# Fitting a nanobody to CyaY

How can one protein surface satisfy both oily side chains and charged ones? This site on CyaY, an iron-sulfur cluster assembly protein from Burkholderiales, poses that problem. Helical leucines and a strand tryptophan offer nonpolar surface, while nearby glutamates and loop backbone need water or polar partners.

Target sequence: MTDLEFLNLAELLLRHVEASCDRFNDETDADIDAQRAGGMVTLSFANGSQIVLNQQKPLHEMWLAAKSGGYHFKWQEGAWTDTKGQGEMLQILSREASAQSGLSLAF

Starting nanobody: EVQLVESGGGLVQAGESLRLSCAASGSISDYYSIGWYRQPPGKQREGVAAIIFDEYPLYAESVKGRFAISKANAKNTVYLQMNSLRPEDTAVYYCKVITAGRAYWGQGTQVTVSS

Folding the sequences together gives this model.
Amino acid sequence: MTDLEFLNLAELLLRHVEASCDRFNDETDADIDAQRAGGMVTLSFANGSQIVLNQQKPLHEMWLAAKSGGYHFKWQEGAWTDTKGQGEMLQILSREASAQSGLSLAF
Amino acid sequence: EVQLVESGGGLVQAGESLRLSCAASGSISDYYSIGWYRQPPGKQREGVAAIIFDEYPLYAESVKGRFAISKANAKNTVYLQMNSLRPEDTAVYYCKVITAGRAYWGQGTQVTVSS
């Protein structure tokens, strides 16, 4: 994976996360504030908790920090896959955002 | 539940072309990824090409410039155009979808390239 391929895939994921939050706010009472700063997106929930997603270009990793803990993902076999084998990035994000919002959210 | 049907495999001579098709039961615009994997004889399965979030094509280095992935969203079908085929491209080619945290595979189609 080249740096350019990494940056393109990372950008695509972050844009998908932002679009998903817009959809949740339109369709539910989630009220998730998604703020973008370059290679980072911060999700702020109504209860004051946050989830942070950011790219780690030197490692070709995406990182996720949620209330329950931190996760690192590599691009493997068509998806961002947790380096400790805990699952796919959007599935983990969906689980954590659901817990922190109290709603059933699917990114 | 996603069902995938591959077609278009066969026997060709080196330098010739083939086009593979993968028809999906669901809307391909909604998939995390849809693409092609191959298993060469006696080797582990490897990624070939995929479309990510219905937008970004990604290729294995060994096929860049020779293979092109494309889609017809109205037909829920993804294509792999394979040009300048080489004997090392001989493999079973599988269509794979990732959606909602699950991976779905087709049954595979054989591509054999003779020298």

All structures and binding effects here are calculated, and none is measured. Residues are numbered sequentially along each chain, without an antibody numbering scheme.

In the starting model, the nanobody's CDR2 lies against the target helix bearing L9 and L12. Its CDR1 reaches target G78 and E88, while its Y37 and K96 hold the target's E77 loop. Each trial changes the parent, meaning the best nanobody so far, which carries forward unless replaced.

## S33I/F53W

What does extra bulk in CDR1 and CDR2 do? S33I/F53W gives a large predicted loss. The parent's S33 hydrogen-bonds to the backbone of target G78, and F53 rests on target L12, L13, H16 and L90. The variant has no reliable placement. Isoleucine lacks serine's hydroxyl and tryptophan may crowd the helix, so either could be responsible.

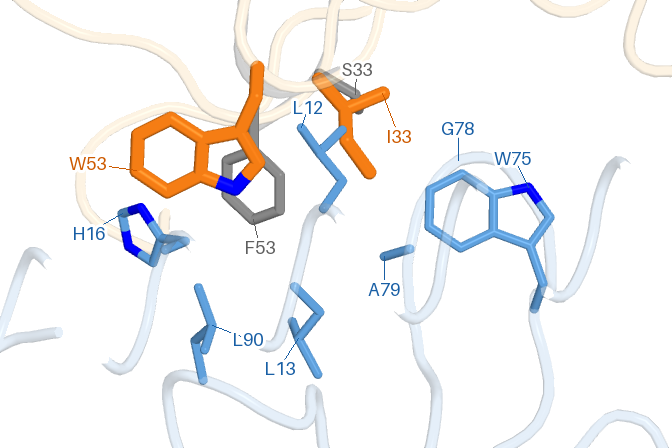
S33I/F53W is overlaid on the parent near target L12, H16 and G78, with old side chains gray, new ones orange and target residues blue. These views use one predicted model apiece and draw its polar contacts as dashes; the text counts only contacts that most of the models share.

## Y31H/A100R

How about histidine in CDR1 and arginine in CDR3? Y31H/A100R is predicted to be beneficial and becomes the parent. Position 31 makes no consistent contact either way. Where A100 grazed target Q91, R100 grazes target A106, and the nanobody's Y56 loses its hydrogen bond to target N8. These contacts do not explain the gain.

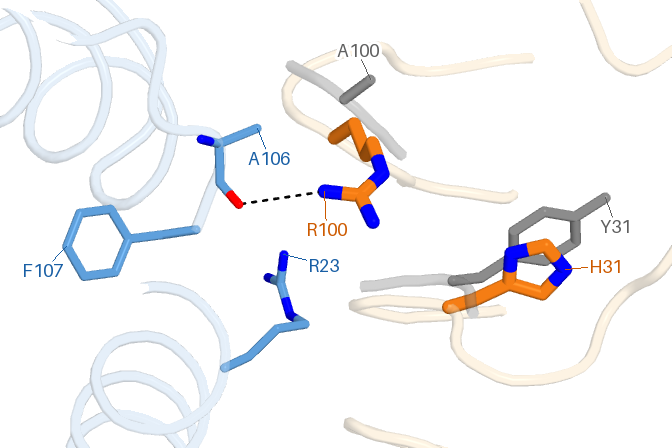
Y31H/A100R is shown with target R23, A106 and F107.

## Y32F/F53T/Y56F

What if two tyrosines lose their hydroxyls and a phenylalanine shrinks? With Y32F/F53T/Y56F, predicted affinity decreases sharply, and the docking becomes uncertain. Y32 had packed against target W75, A79, E88 and L90, hydrogen-bonding to E88 and the W80 backbone. Phenylalanine cannot make those side-chain bonds, but the CDR2 changes may also disturb helix packing.

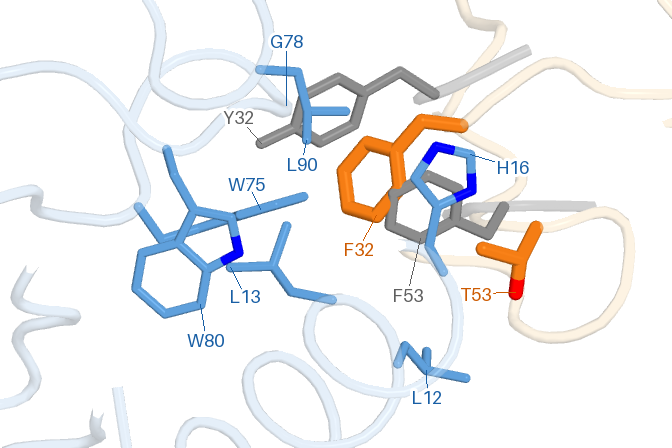
Y32F and F53T are shown with target L12, H16, W75 and W80.

## Y32F/R102Q

And if Y32F comes with a CDR3 change instead? Y32F/R102Q is predicted to be strongly deleterious, with no dependable complex. R102 had no lasting target contact, so suspicion falls on the missing Y32 hydroxyl, though this pair does not isolate it.

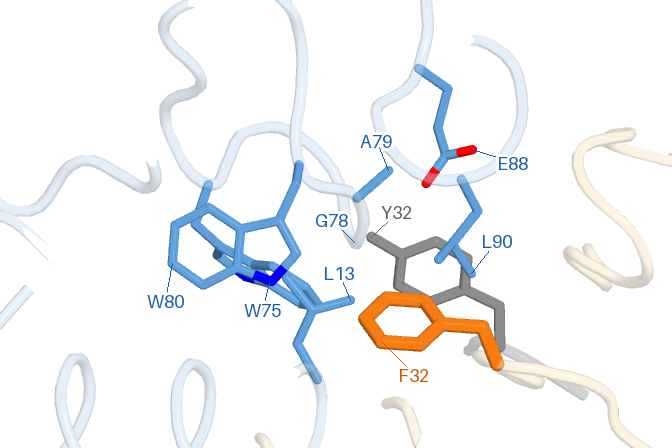
Y32F is shown among target W75, W80, E88 and L90.

## Y56E/G101D

How do added acids in CDR2 and CDR3 fare? Y56E/G101D brings a large predicted loss and an unresolved binding mode. Y56 had covered target N8, L9 and L12, while G101 brushed target E88 and Q91. One carboxylate may be a poor partner for leucines, and the other may be repelled by E88.

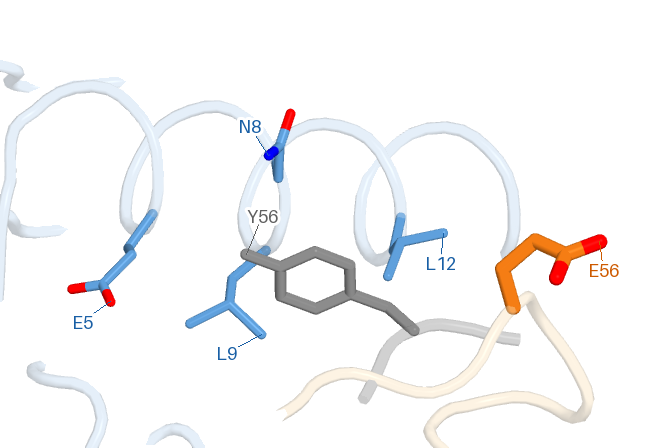
Y56E is shown beside target E5, N8, L9 and L12.

## D30G/Y32Q

What happens when CDR1 gives up an acid and a ring? Predicted affinity increases with D30G/Y32Q, the new parent. Position 30 has no stable contact before or after. Q32 keeps the hydrogen bond to target E88 and packing on L90, shedding tyrosine's other contacts. Binder L58 gains target L9, while F53 leaves target L13 and L90. The ring appears dispensable, although the gain belongs to the pair.

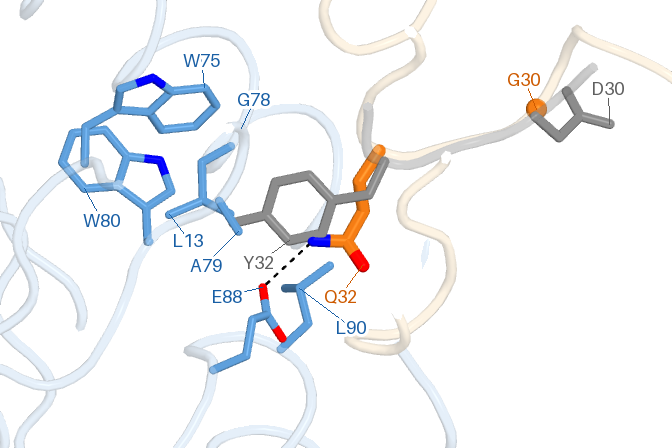
D30G/Y32Q is shown with target W75, W80, E88 and L90.

## Q32F/R102Q

What does phenylalanine at 32 do in this background? Q32F/R102Q causes a steep predicted loss and leaves the placement in doubt. R102 only skimmed target Q91, whereas Q32 hydrogen-bonded to target E88. A nonpolar ring beside that carboxylate is again the likelier problem.

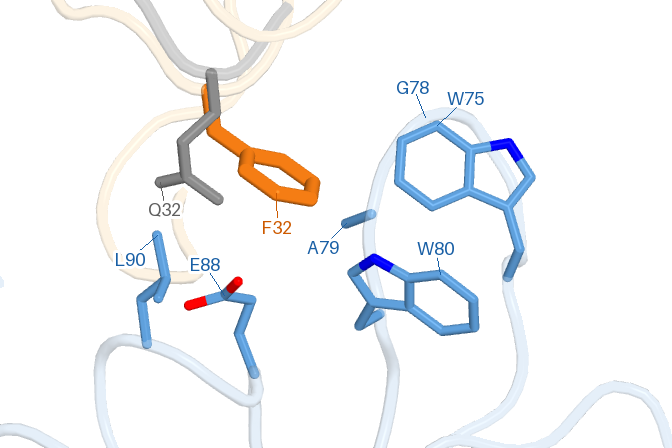
Q32F is shown near target A79, W80, E88 and L90.

## Q32F/Y56T

Suppose the ring comes with a smaller residue in CDR2? Q32F/Y56T is predicted to be highly deleterious, and no convincing complex emerges. Besides removing the amide that bonds to target E88, it shortens a side chain that spanned target E5, N8, L9 and L12. Both losses could matter.

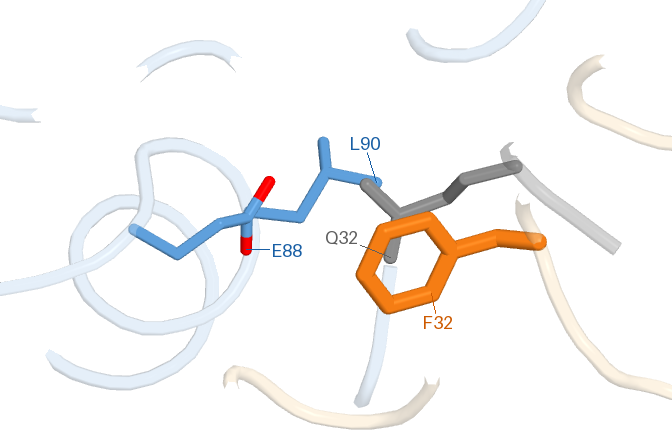
Q32F is shown with target E88 and L90.

## S29E/P57I/I98V

What follows from one change in each CDR? S29E/P57I/I98V yields a predicted gain and takes over as parent. Positions 29 and 57 make no regular target contact in either form. I98 touched target G78 and A79, while the shorter V98 touches only A79. Framework W105 now packs on target E77, and L58 leaves target L9. The loops may settle differently, but no single change earns the credit.

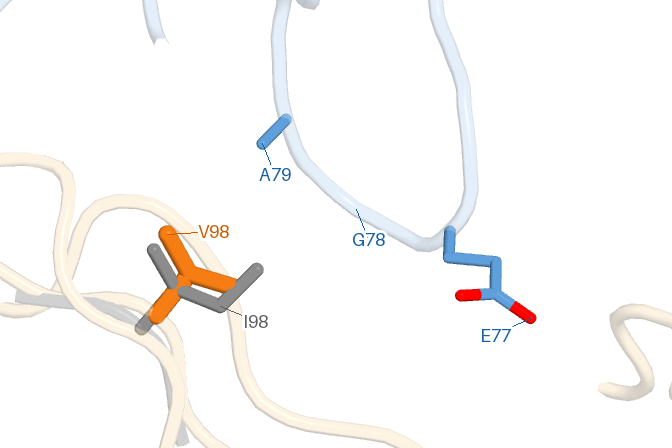
I98V is shown beside target E77, G78 and A79.

## I52M/F53T

How do methionine and threonine serve as CDR2 neighbours? Predicted affinity decreases greatly with I52M/F53T, whose position on the target is uncertain. I52 had fitted against target L9, L12 and W75, and F53 against L12 and H16. A flexible chain and a small polar group probably fill this surface less well.

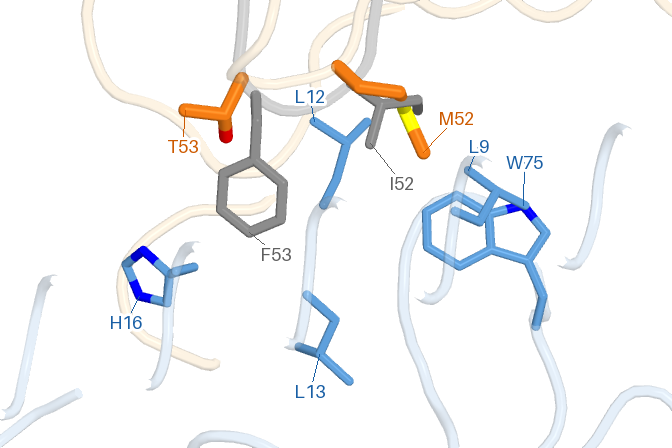
I52M/F53T is overlaid on the parent near target L9, L12, H16 and W75.

## I52L/Y59R/V98W

What about an isomer and an arginine in CDR2, with tryptophan in CDR3? I52L/Y59R/V98W produces a large predicted loss. W98 extends beyond target A79 to G78, T81 and E88, and hydrogen-bonds to the E77 backbone. However, L52 misses target L9, and R59, L58 and K64 all lose contact with target E5, including K64's salt bridge. New loop contacts seem not to compensate for those lost on the helix.

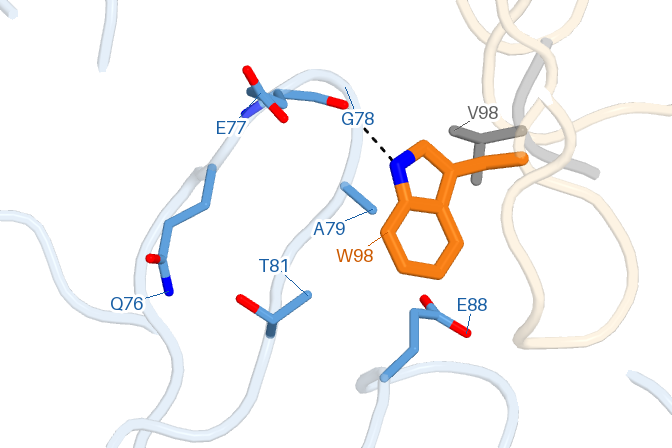
V98W is shown with target E77, G78, A79, T81 and E88.

## F53G/R100N

What if two large side chains are cut back? F53G/R100N is predicted to be severely deleterious. G53 gives up the packing on target L12 and H16. R100 had sat near the like-charged target R23 and bonded through its backbone to target Q91, which N100 merely brushes. Any relief from repulsion is apparently outweighed.

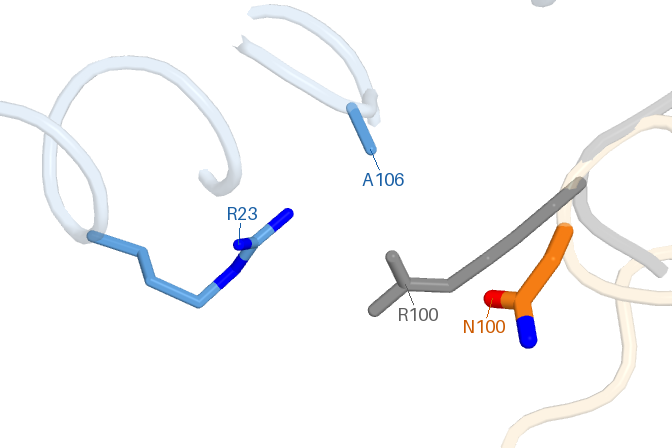
R100N is shown with target R23 and A106.

## S33R/Y56W

How do larger residues at 33 and 56 fare? A large predicted loss follows S33R/Y56W, along with an unreliable docking. S33 nestled against target G78, where arginine may lack room. Tryptophan might also fit target N8, L9 and L12 less well than Y56 did.

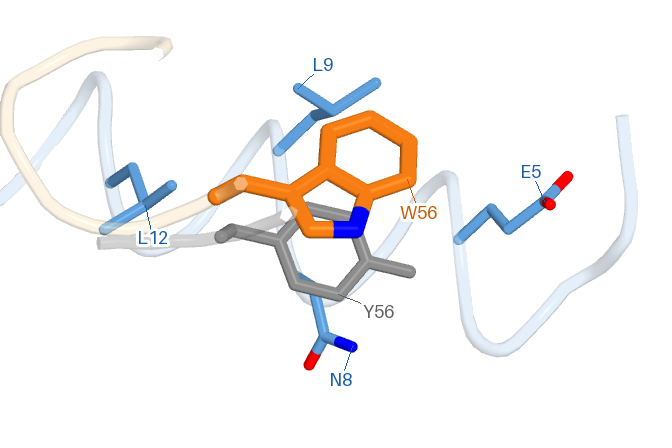
Y56W is shown against target E5, N8, L9 and L12.

## Q32E/V98Q/R102K

What do polar substitutions in CDR1 and CDR3 bring? Q32E/V98Q/R102K is predicted to be neutral, so the parent stays. E32 trades the hydrogen bond to target E88 for a nearby like charge, and K96 loses its salt bridge to target E77. Q98 still packs on target A79, while K102 drops a faint contact with Q91. The contacts do not explain this tolerance, but the E88 bond appears nonessential.

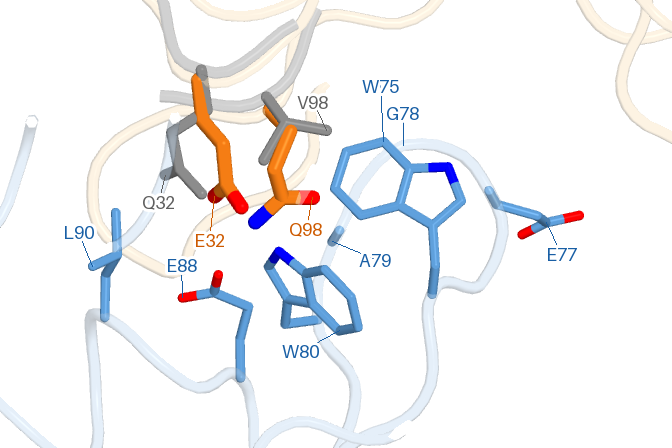
Q32E and V98Q are shown with target E77, A79, E88 and L90.

## Y56L/V98I

What about aliphatic replacements in CDR2 and CDR3? With Y56L/V98I, predicted affinity decreases substantially. L56 retains tyrosine's partners, target N8, L9 and L12, and I98 regains target G78. Yet the framework loses both R45's salt bridge and W105's packing at target E77. W105 gained that contact when V98 arrived, hinting that position 98 influences the framework's approach.

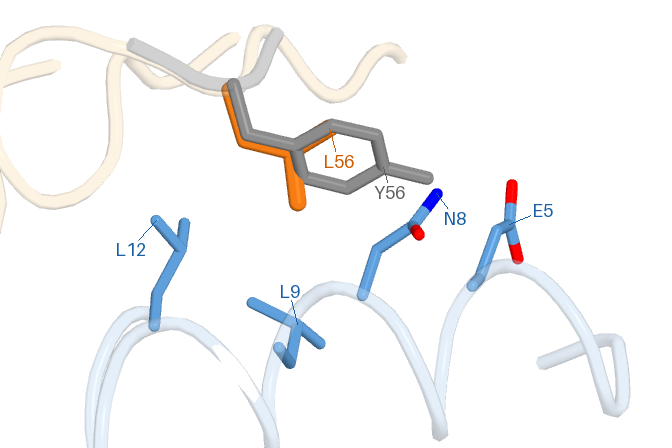
Y56L is shown beside target E5, N8, L9 and L12.

## Q32F/Y56R

What happens with a ring at 32 and a positive charge at 56? Q32F/Y56R gives a major predicted loss, with no trustworthy placement. Phenylalanine again offers target E88 no hydrogen bond, and arginine may poorly replace the ring covering target L9 and L12.

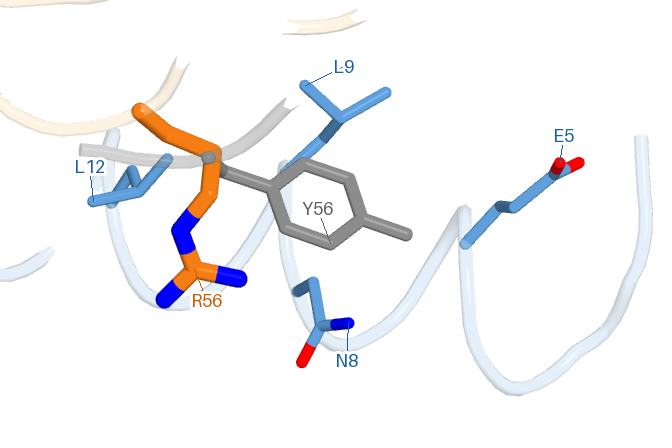
Y56R is shown near target E5, N8, L9 and L12.

## H31F/S33T/F53L

How do a CDR1 ring and two fairly conservative changes fare? H31F/S33T/F53L is predicted to be strongly deleterious. Position 31 still has no consistent partner, T33 preserves the bond to target G78, and L53 still meets target L12 and H16. Binder Y56, however, loses L12. Looser helix packing is plausible, but seems a thin explanation for so large a loss.

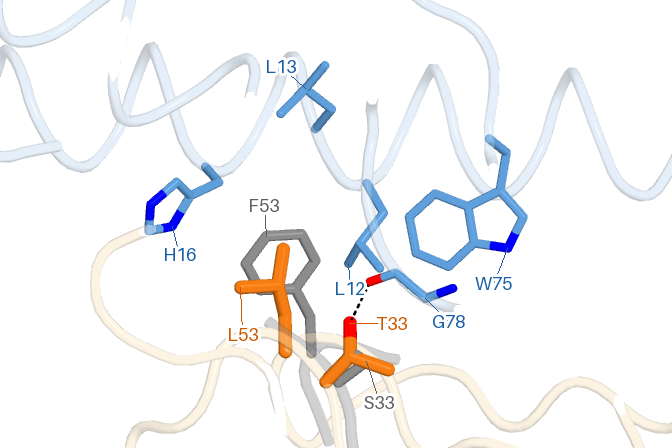
S33T and F53L are shown with target L12, H16 and G78.

## I52L/G101Y

And leucine in CDR2 with tyrosine in CDR3? Predicted affinity decreases steeply with I52L/G101Y. Where glycine made only glancing contacts, Y101 packs on target A106 and bonds through its backbone to Q91. But L52 again misses target L9, and Y56 leaves target L12. Isoleucine's branching may suit this helix better.

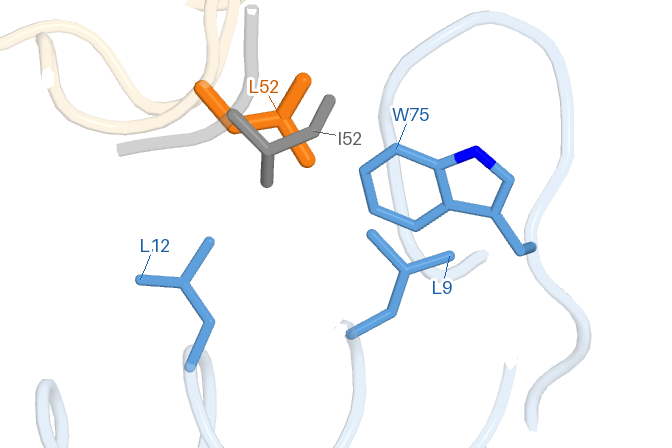
I52L is shown with target L9, L12 and W75.

## S33D/F53L/Y56T

What if CDR1 gains an acid while CDR2 loses two rings? S33D/F53L/Y56T incurs a large predicted loss, and its binding mode is unclear. Aspartate cannot donate a hydrogen bond to the target's G78 backbone as serine can, and the smaller CDR2 residues probably cover less of target L12.

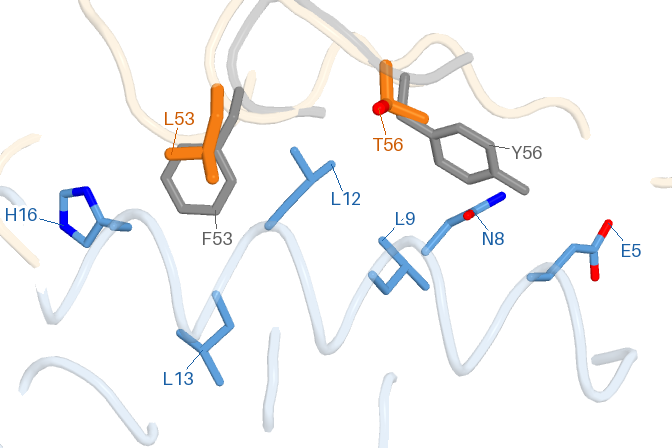
F53L and Y56T are shown along target N8, L9, L12 and H16.

## The resulting nanobody

The best design carries S29E/D30G/Y31H/Y32Q/P57I/I98V/A100R, with a confidently modelled interface and a large predicted gain over the start.

Final sequence: EVQLVESGGGLVQAGESLRLSCAASGSIEGHQSIGWYRQPPGKQREGVAAIIFDEYILYAESVKGRFAISKANAKNTVYLQMNSLRPEDTAVYYCKVVTRGRAYWGQGTQVTVSS

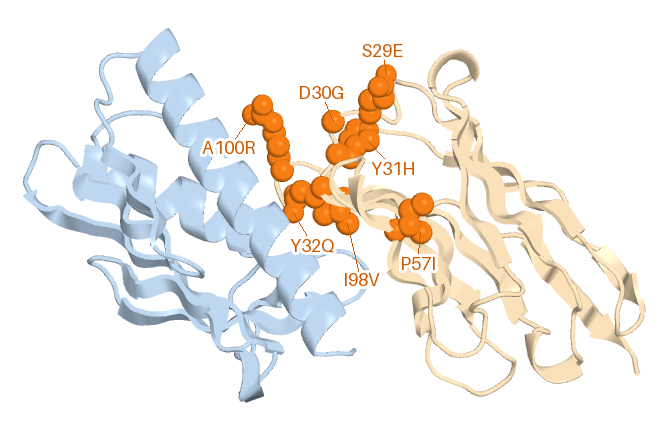
The final complex shows the target in pale blue, the nanobody in pale orange and side chains differing from the start as orange spheres.

## What CyaY wants from a binder

The predictions favor closely fitted hydrophobic side chains over target L9, L12, H16 and W75, supplied by binder I52, F53 and Y56 with support from L58. Binder E55 and K64 flank this patch with salt bridges to target R15 and E5.

At the target's E77–A79 loop, they favor a small hydrogen-bonding residue at binder position 33 and a modest side chain such as valine at 98. Binder Y37, R45, K96 and W105 together surround target E77. Position 32, beside target E88, appears to need a polar group, with glutamine in the best design.

The predictions argue against phenylalanine at 32, bulk or charge at 33, and replacing I52, F53 or Y56. They also disfavor gaining CDR3 contacts at the expense of the helix. Since every trial combines changes, these preferences for individual positions remain inferences.